The target is a transporter from Alphaproteobacteria.

Target sequence: MGSNRWSVAVQPGFLFNITPKWSVDLGGDVTIYGHNRHGLGGVEVEKDASYTALGWVNYNASDKTMFSAGATASWGGAETVGSIKGADVESTTVRAAWSQMLNPTTQFLMEVGHDVDAQNTFKRDTTLTLRLAKFF

Starting nanobody, numbered sequentially along the chain: QVQLQESGGGLVQPGGSLRLSCAASGSSFSFNTMGWYRQVPGKERELVATIFSGGDPHFADSARGRFTISRGNAKNTVYLQMNNLKPEDTAVYYCWSLFRGPLGFSTWGQGTQVTVSS

Modelled complex:
Amino acid sequence: MGSNRWSVAVQPGFLFNITPKWSVDLGGDVTIYGHNRHGLGGVEVEKDASYTALGWVNYNASDKTMFSAGATASWGGAETVGSIKGADVESTTVRAAWSQMLNPTTQFLMEVGHDVDAQNTFKRDTTLTLRLAKFF
Amino acid sequence: QVQLQESGGGLVQPGGSLRLSCAASGSSFSFNTMGWYRQVPGKERELVATIFSGGDPHFADSARGRFTISRGNAKNTVYLQMNNLKPEDTAVYYCWSLFRGPLGFSTWGQGTQVTVSS
Repeated sequence: MGSNRWSVAVQPGFLFNITPKWSVDLGGDVTIYGHNRHGLGGVEVEKDASYTALGWVNYNASDKTMFSAGATASWGGAETVGSIKGADVESTTVRAAWSQMLNPTTQFLMEVGHDVDAQNTFKRDTTLTLRLAKFF
Repeated sequence: QVQLQESGGGLVQPGGSLRLSCAASGSSFSFNTMGWYRQVPGKERELVATIFSGGDPHFADSARGRFTISRGNAKNTVYLQMNNLKPEDTAVYYCWSLFRGPLGFSTWGQGTQVTVSS
């Protein structure tokens, strides 16, 4: 499902360090979409704004190792194809993560996510994500 | 959310010493990685030193053996002791903080000028 459209997202986030061992992250995303154009004579596709809310509880097992559990909820993003408007997509995903610092500025992350409430979708999925991040 | 405030910069002769301080406000620093970067005008910022929450330090090659880094978690403060300073150490020094969770992000201070000249 290819689309040729521009998007702009705003992604605020907040960190609360509760104790030396525990912290809470809260974050969100609002993505606003431009018109999708399919070249000459194509049907215009519009997409409503989409929203995501997420939170993590983090446990500092050591200076370099952190385990986290969290959840993400997403909604909105209804598409309009010509004059026909589709439904909002709603999903809720639970997540668990292992974060390992490889050096003071490089992080390895392994995350497992599982969809627990997926409305207007076909399937509940489990995902595995591996990330390597460099911080500046 | 987290604000970093550097102090201790200034002018010093070659071979001299300075101690930089960085105070944090907002959230507790107690398990963030802390550190120092420096920037010479027209150059990219470069890492000088970091310190994990448990006190484990790391140094760039240019700083190893001359600089030490420490932290006072109760005061939300990190220190960079710079000894045997050289003209090449002249730069703006920035305090740096990293939260290493899944929504990891870093924060910079405003910087403090260190000038080493004779």

Every structure and binding outcome here is computed rather than measured.

As long as the replacements glycine 54 to alanine and glycine 101 to tyrosine are included, the nanobody is predicted to fall far short of its parent, the starting design. The glycines, in CDR2 and CDR3, make backbone hydrogen bonds to the target's Asp63 and Gln107, respectively. The variant cannot be placed reliably on the target, so crowding at either site is only a guess. Both glycines stay.

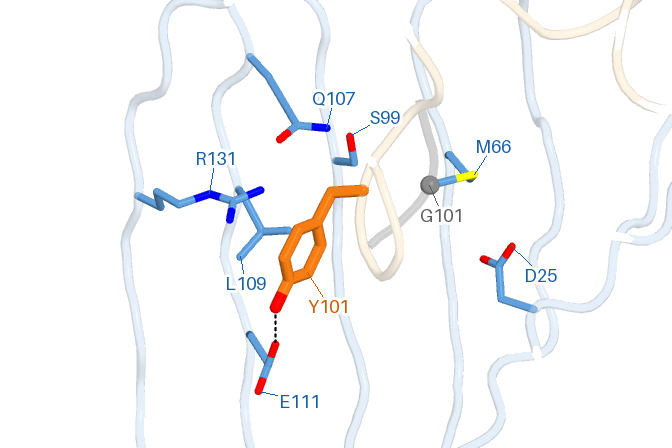
Glycine 101 to tyrosine, with the old residue in gray, the new in orange and target residues, including Met66, Gln107 and Leu109, in blue. Here and below, any dashes link polar atoms that lie close in one sampled model; the text goes by what most predictions agree on, which may be fewer bonds.

The glycine 104 to proline variant's predicted grip on the target is tighter than before. This CDR3 glycine only grazes the target's Phe135, whereas proline rests against both Phe135 and Arg131. Added packing and a stiffer loop may outweigh the hydrogen bond lost by the binder's Ser106. This variant becomes the parent.

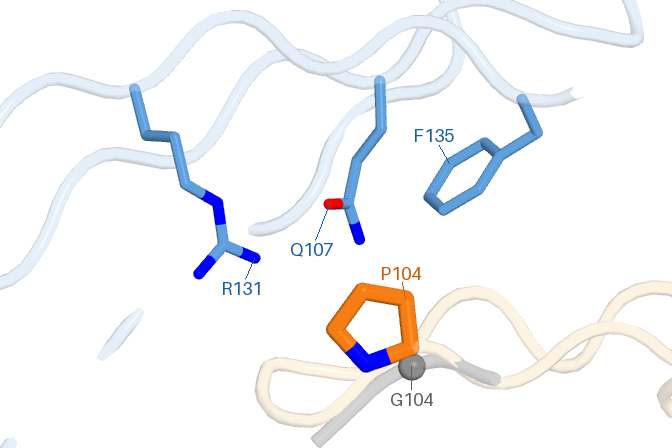
Glycine 104 to proline, beside the target's Gln107, Arg131 and Phe135.

In the variant combining threonine 33 to asparagine with histidine 58 to glutamate, modelled recognition of the target is better. In CDR1, threonine hardly reaches the target's own Pro104, but asparagine sits against it and hydrogen-bonds to its backbone. Position 58, in CDR2, touches that proline before and after. The new bond is a plausible cause, though neither replacement is tested alone. Both carry forward.

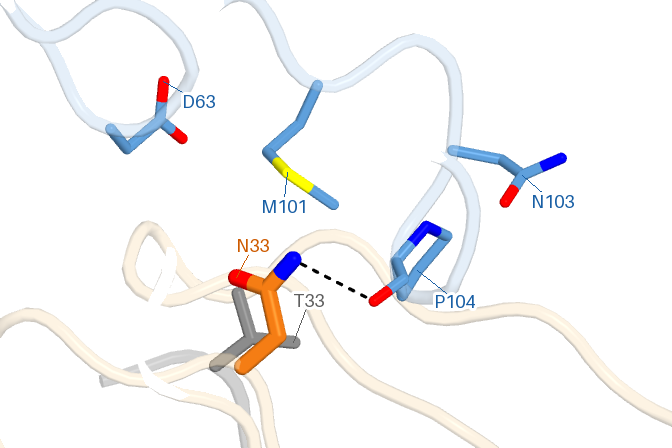
Threonine 33 to asparagine, beside the target's Asn103 and Pro104.

Our model estimates that tryptophan 96 to phenylalanine plus leucine 98 to tyrosine greatly diminishes binding. In CDR3, Trp96 lies against the target's Thr105, Phe135 and Phe136 and hydrogen-bonds to the Phe136 backbone. Phenylalanine, smaller and lacking the ring NH, merely brushes Thr105. Tyr98 adds contacts with the target's Met101 and Gln107, but its bulk may fit poorly. The parent stays.

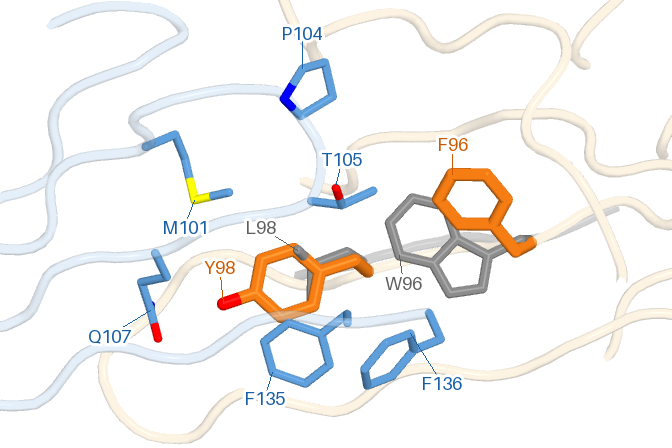
Tryptophan 96 to phenylalanine and leucine 98 to tyrosine, with the target's Thr105, Gln107, Phe135 and Phe136.

With isoleucine 51 to tyrosine and arginine 100 to valine, predicted binding is far worse. Position 51, in CDR2, has little contact either way. Arg100, in CDR3, hydrogen-bonds to the target's Asn60 and the backbone of Ser62 and Asp63, while valine only nestles against Met101 and Gln107. Losing that polar reach probably hurts, although Tyr51 may too. Neither is kept.

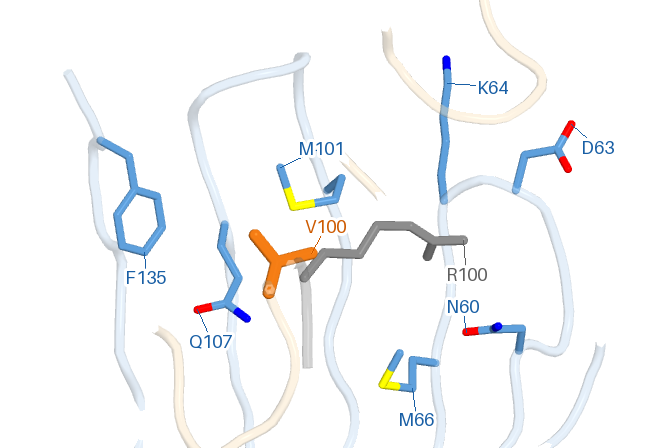
Arginine 100 to valine, among the target's Asn60, Asp63, Met101 and Gln107.

As long as it carries phenylalanine 31 to leucine and leucine 98 to isoleucine, the binder is expected to underperform the parent. In CDR1, Leu31 keeps the ring's contacts with the target's Asn17, Ser23 and Asn60 but loses Pro20, Lys21 and Trp22. Ile98 still meets the target's Phe135 and adds Thr105. Either the smaller surface at 31 or the altered branching at 98 could be responsible, and both are dropped.

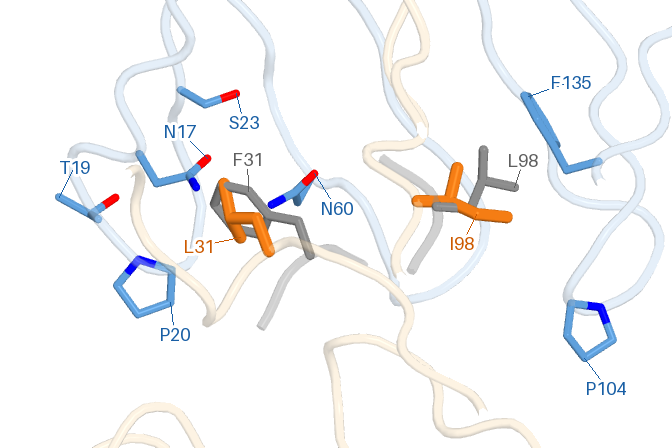
Phenylalanine 31 to leucine and leucine 98 to isoleucine, with the target's Asn17, Pro20 and Phe135.

The leucine 98 to tryptophan variant's computed grip is much looser than the parent's. The large ring extends beyond the target's Phe135 to Met101 and Gln107, but the binder's Trp96 loses its hydrogen bond to the target's Phe136. As with tyrosine, extra bulk here seems to unsettle neighboring contacts. Leucine stays.

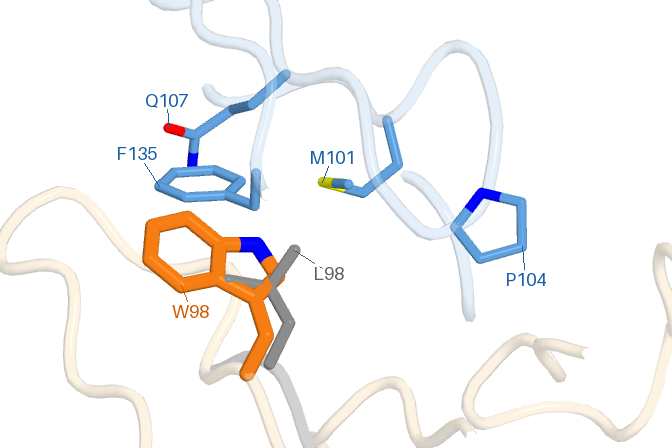
Leucine 98 to tryptophan, near the target's Met101, Gln107 and Phe135.

In the proline 102 to isoleucine variant, predicted recognition is essentially unchanged. This CDR3 proline lies against the target's Trp56 and Ser68. Isoleucine keeps Trp56, adds Met66 and Leu109, and makes backbone hydrogen bonds to Asp25 and Arg131. Contacts lost by the binder's Gln1 and Phe31 may offset those gains. The parent keeps proline.

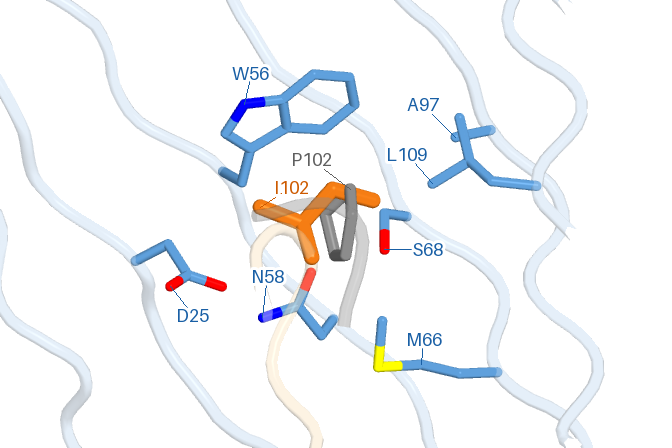
Proline 102 to isoleucine, among the target's Asp25, Trp56, Met66 and Leu109.

Our model estimates that phenylalanine 52 to leucine with arginine 100 to glutamate sharply weakens binding. In CDR2, Leu52 still touches the target's Lys64 and Pro104, trading Asn103 for Asp63. Glu100 loses arginine's bonds to the target's Asn60, Ser62 and Asp63, and the binder's Asp56 loses its salt bridge to Lys64. A negative charge near Asp63 is plausibly unwelcome, though the two effects cannot be separated. The pair is discarded.

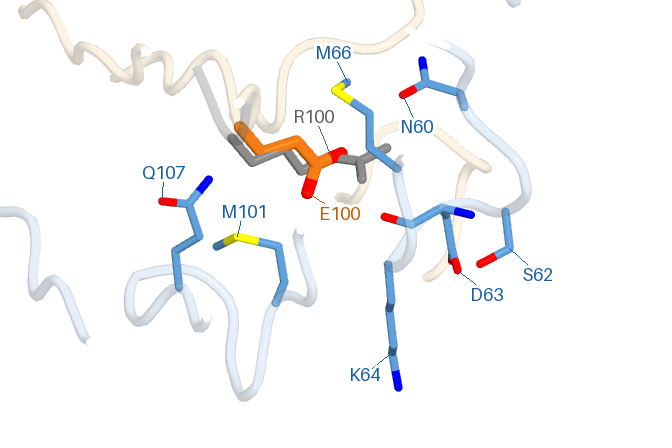
Arginine 100 to glutamate, near the target's Asn60, Ser62, Asp63 and Lys64.

With phenylalanine 99 to arginine, modelled binding is better. This CDR3 phenylalanine simply leans on the target's Leu15. Arginine preserves that contact, hydrogen-bonds to Asn17 and Ser23, and forms a salt bridge with Asp25. Its long stem and charged tip appear to suit strands where greasy, polar and acidic residues sit together. This variant is the new parent.

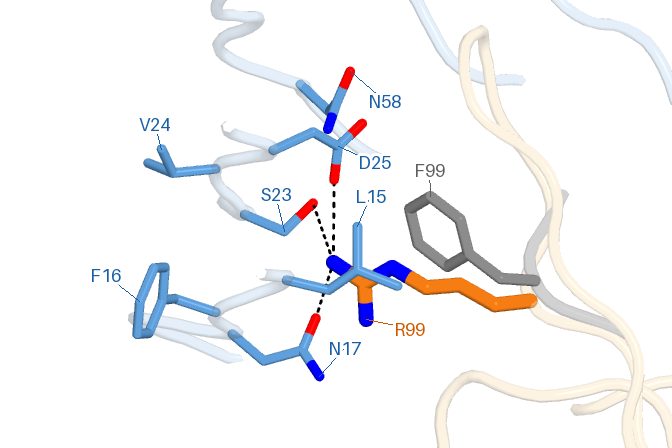
Phenylalanine 99 to arginine, with the target's Leu15, Asn17, Ser23 and Asp25.

As long as phenylalanine 52 to tyrosine is the only replacement, the binder is predicted to track the parent closely. Both rings lie against the target's Lys64, Asn103 and Pro104. The added hydroxyl finds no hydrogen-bond partner on the target, and the binder's Arg99 loses its bond to Ser23 across the interface. Phenylalanine remains.

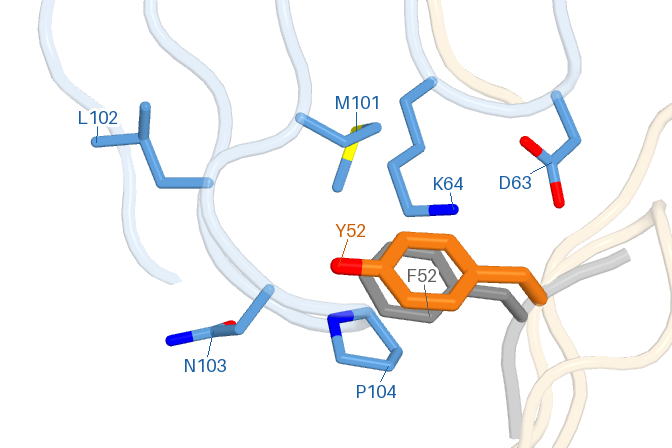
Phenylalanine 52 to tyrosine, beside the target's Lys64, Asn103 and Pro104.

With arginine 100 to lysine and glycine 101 to proline, the variant's predicted grip is far looser. Of arginine's contacts, lysine retains only the bond to the target's Asp63 backbone. Proline touches the target's Gln107 but loses glycine's hydrogen bond to it. Having no backbone NH and little flexibility, proline may distort this part of CDR3. Neither replacement is kept.

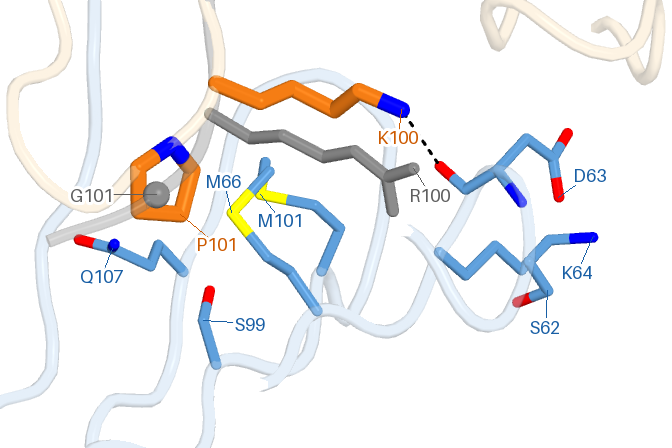
Arginine 100 to lysine and glycine 101 to proline, near the target's Asp63, Met101 and Gln107.

In the variant pairing arginine 100 to lysine with leucine 103 to glutamate, computed recognition is about the same as the parent's. Lysine again bonds to the target's Asp63 backbone. Glu103, in CDR3, gives up leucine's contact with the target's Asp25, keeps Leu54 and Trp56, and gains a hydrogen bond to Trp56. This points toward proline as the previous variant's main problem, unless glutamate is compensating for lysine here. The parent stands.

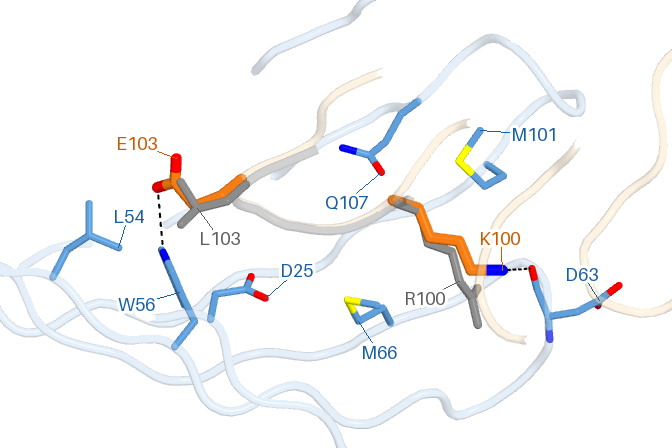
Arginine 100 to lysine and leucine 103 to glutamate, with the target's Leu54, Trp56 and Asp63.

Our model estimates that phenylalanine 31 to leucine alone leaves binding about the same. Both side chains touch the target's Asn17 and Pro20. That casts suspicion on Ile98 in the earlier pairing, although Phe31 had broader contacts to lose in that older parent. The replacement is not adopted.

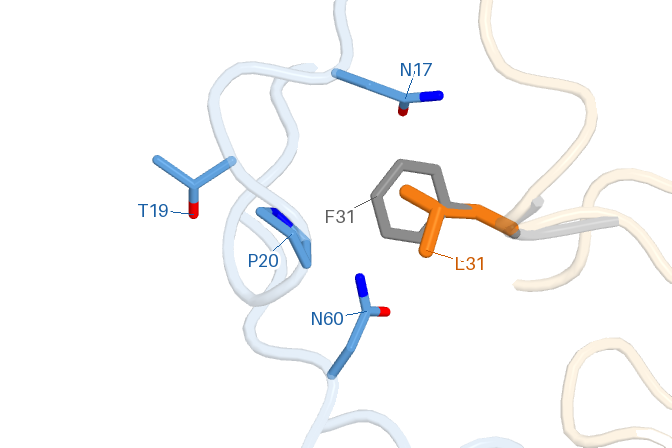
Phenylalanine 31 to leucine, beside the target's Asn17 and Pro20.

With arginine 100 to tyrosine, predicted binding is largely unaffected. Like arginine, tyrosine hydrogen-bonds to the target's Asn60 and Asp63 backbone and lies against Met66 and Met101, while a bond to the Thr65 backbone replaces the one to Ser62. Reach and hydrogen-bond donation therefore seem more important here than positive charge. Arginine stays.

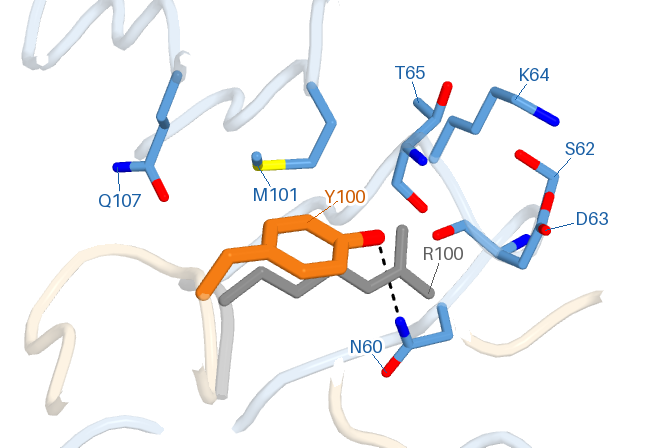
Arginine 100 to tyrosine, among the target's Asn60, Asp63, Thr65 and Met101.

The best design overall carries glycine 104 to proline, threonine 33 to asparagine, histidine 58 to glutamate and phenylalanine 99 to arginine. It is predicted to bind far better than the starting nanobody, with moderate confidence in the modelled interface.

Final sequence: QVQLQESGGGLVQPGGSLRLSCAASGSSFSFNNMGWYRQVPGKERELVATIFSGGDPEFADSARGRFTISRGNAKNTVYLQMNNLKPEDTAVYYCWSLRRGPLPFSTWGQGTQVTVSS

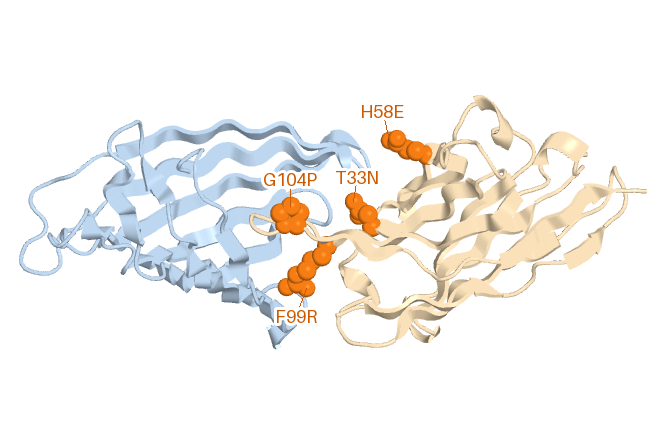
The final complex, with the target in pale blue, the binder in pale orange and side chains that differ from the start as orange spheres.

The predictions favor an interface carried mainly by CDR3. Around the target's Phe135 and Phe136, they favor tryptophan at binder position 96, a modestly sized leucine at 98 and proline at 104. Arginine at 99 suits the target's Asp25 and its polar neighbors, while 100 appears to need a long hydrogen-bond donor that reaches the target's Asp63 backbone. Outside CDR3, the favored design meets the target's Pro104 with Asn33 and Glu58, supported only as a pair, and an aromatic ring at 52.

The clearest thing to avoid is a large ring at binder position 98. Paired replacements also argue against shrinking Trp96, placing valine or glutamate at 100, and replacing Gly101. Extra contacts alone do not ensure better predicted binding, especially when they cost hydrogen bonds nearby.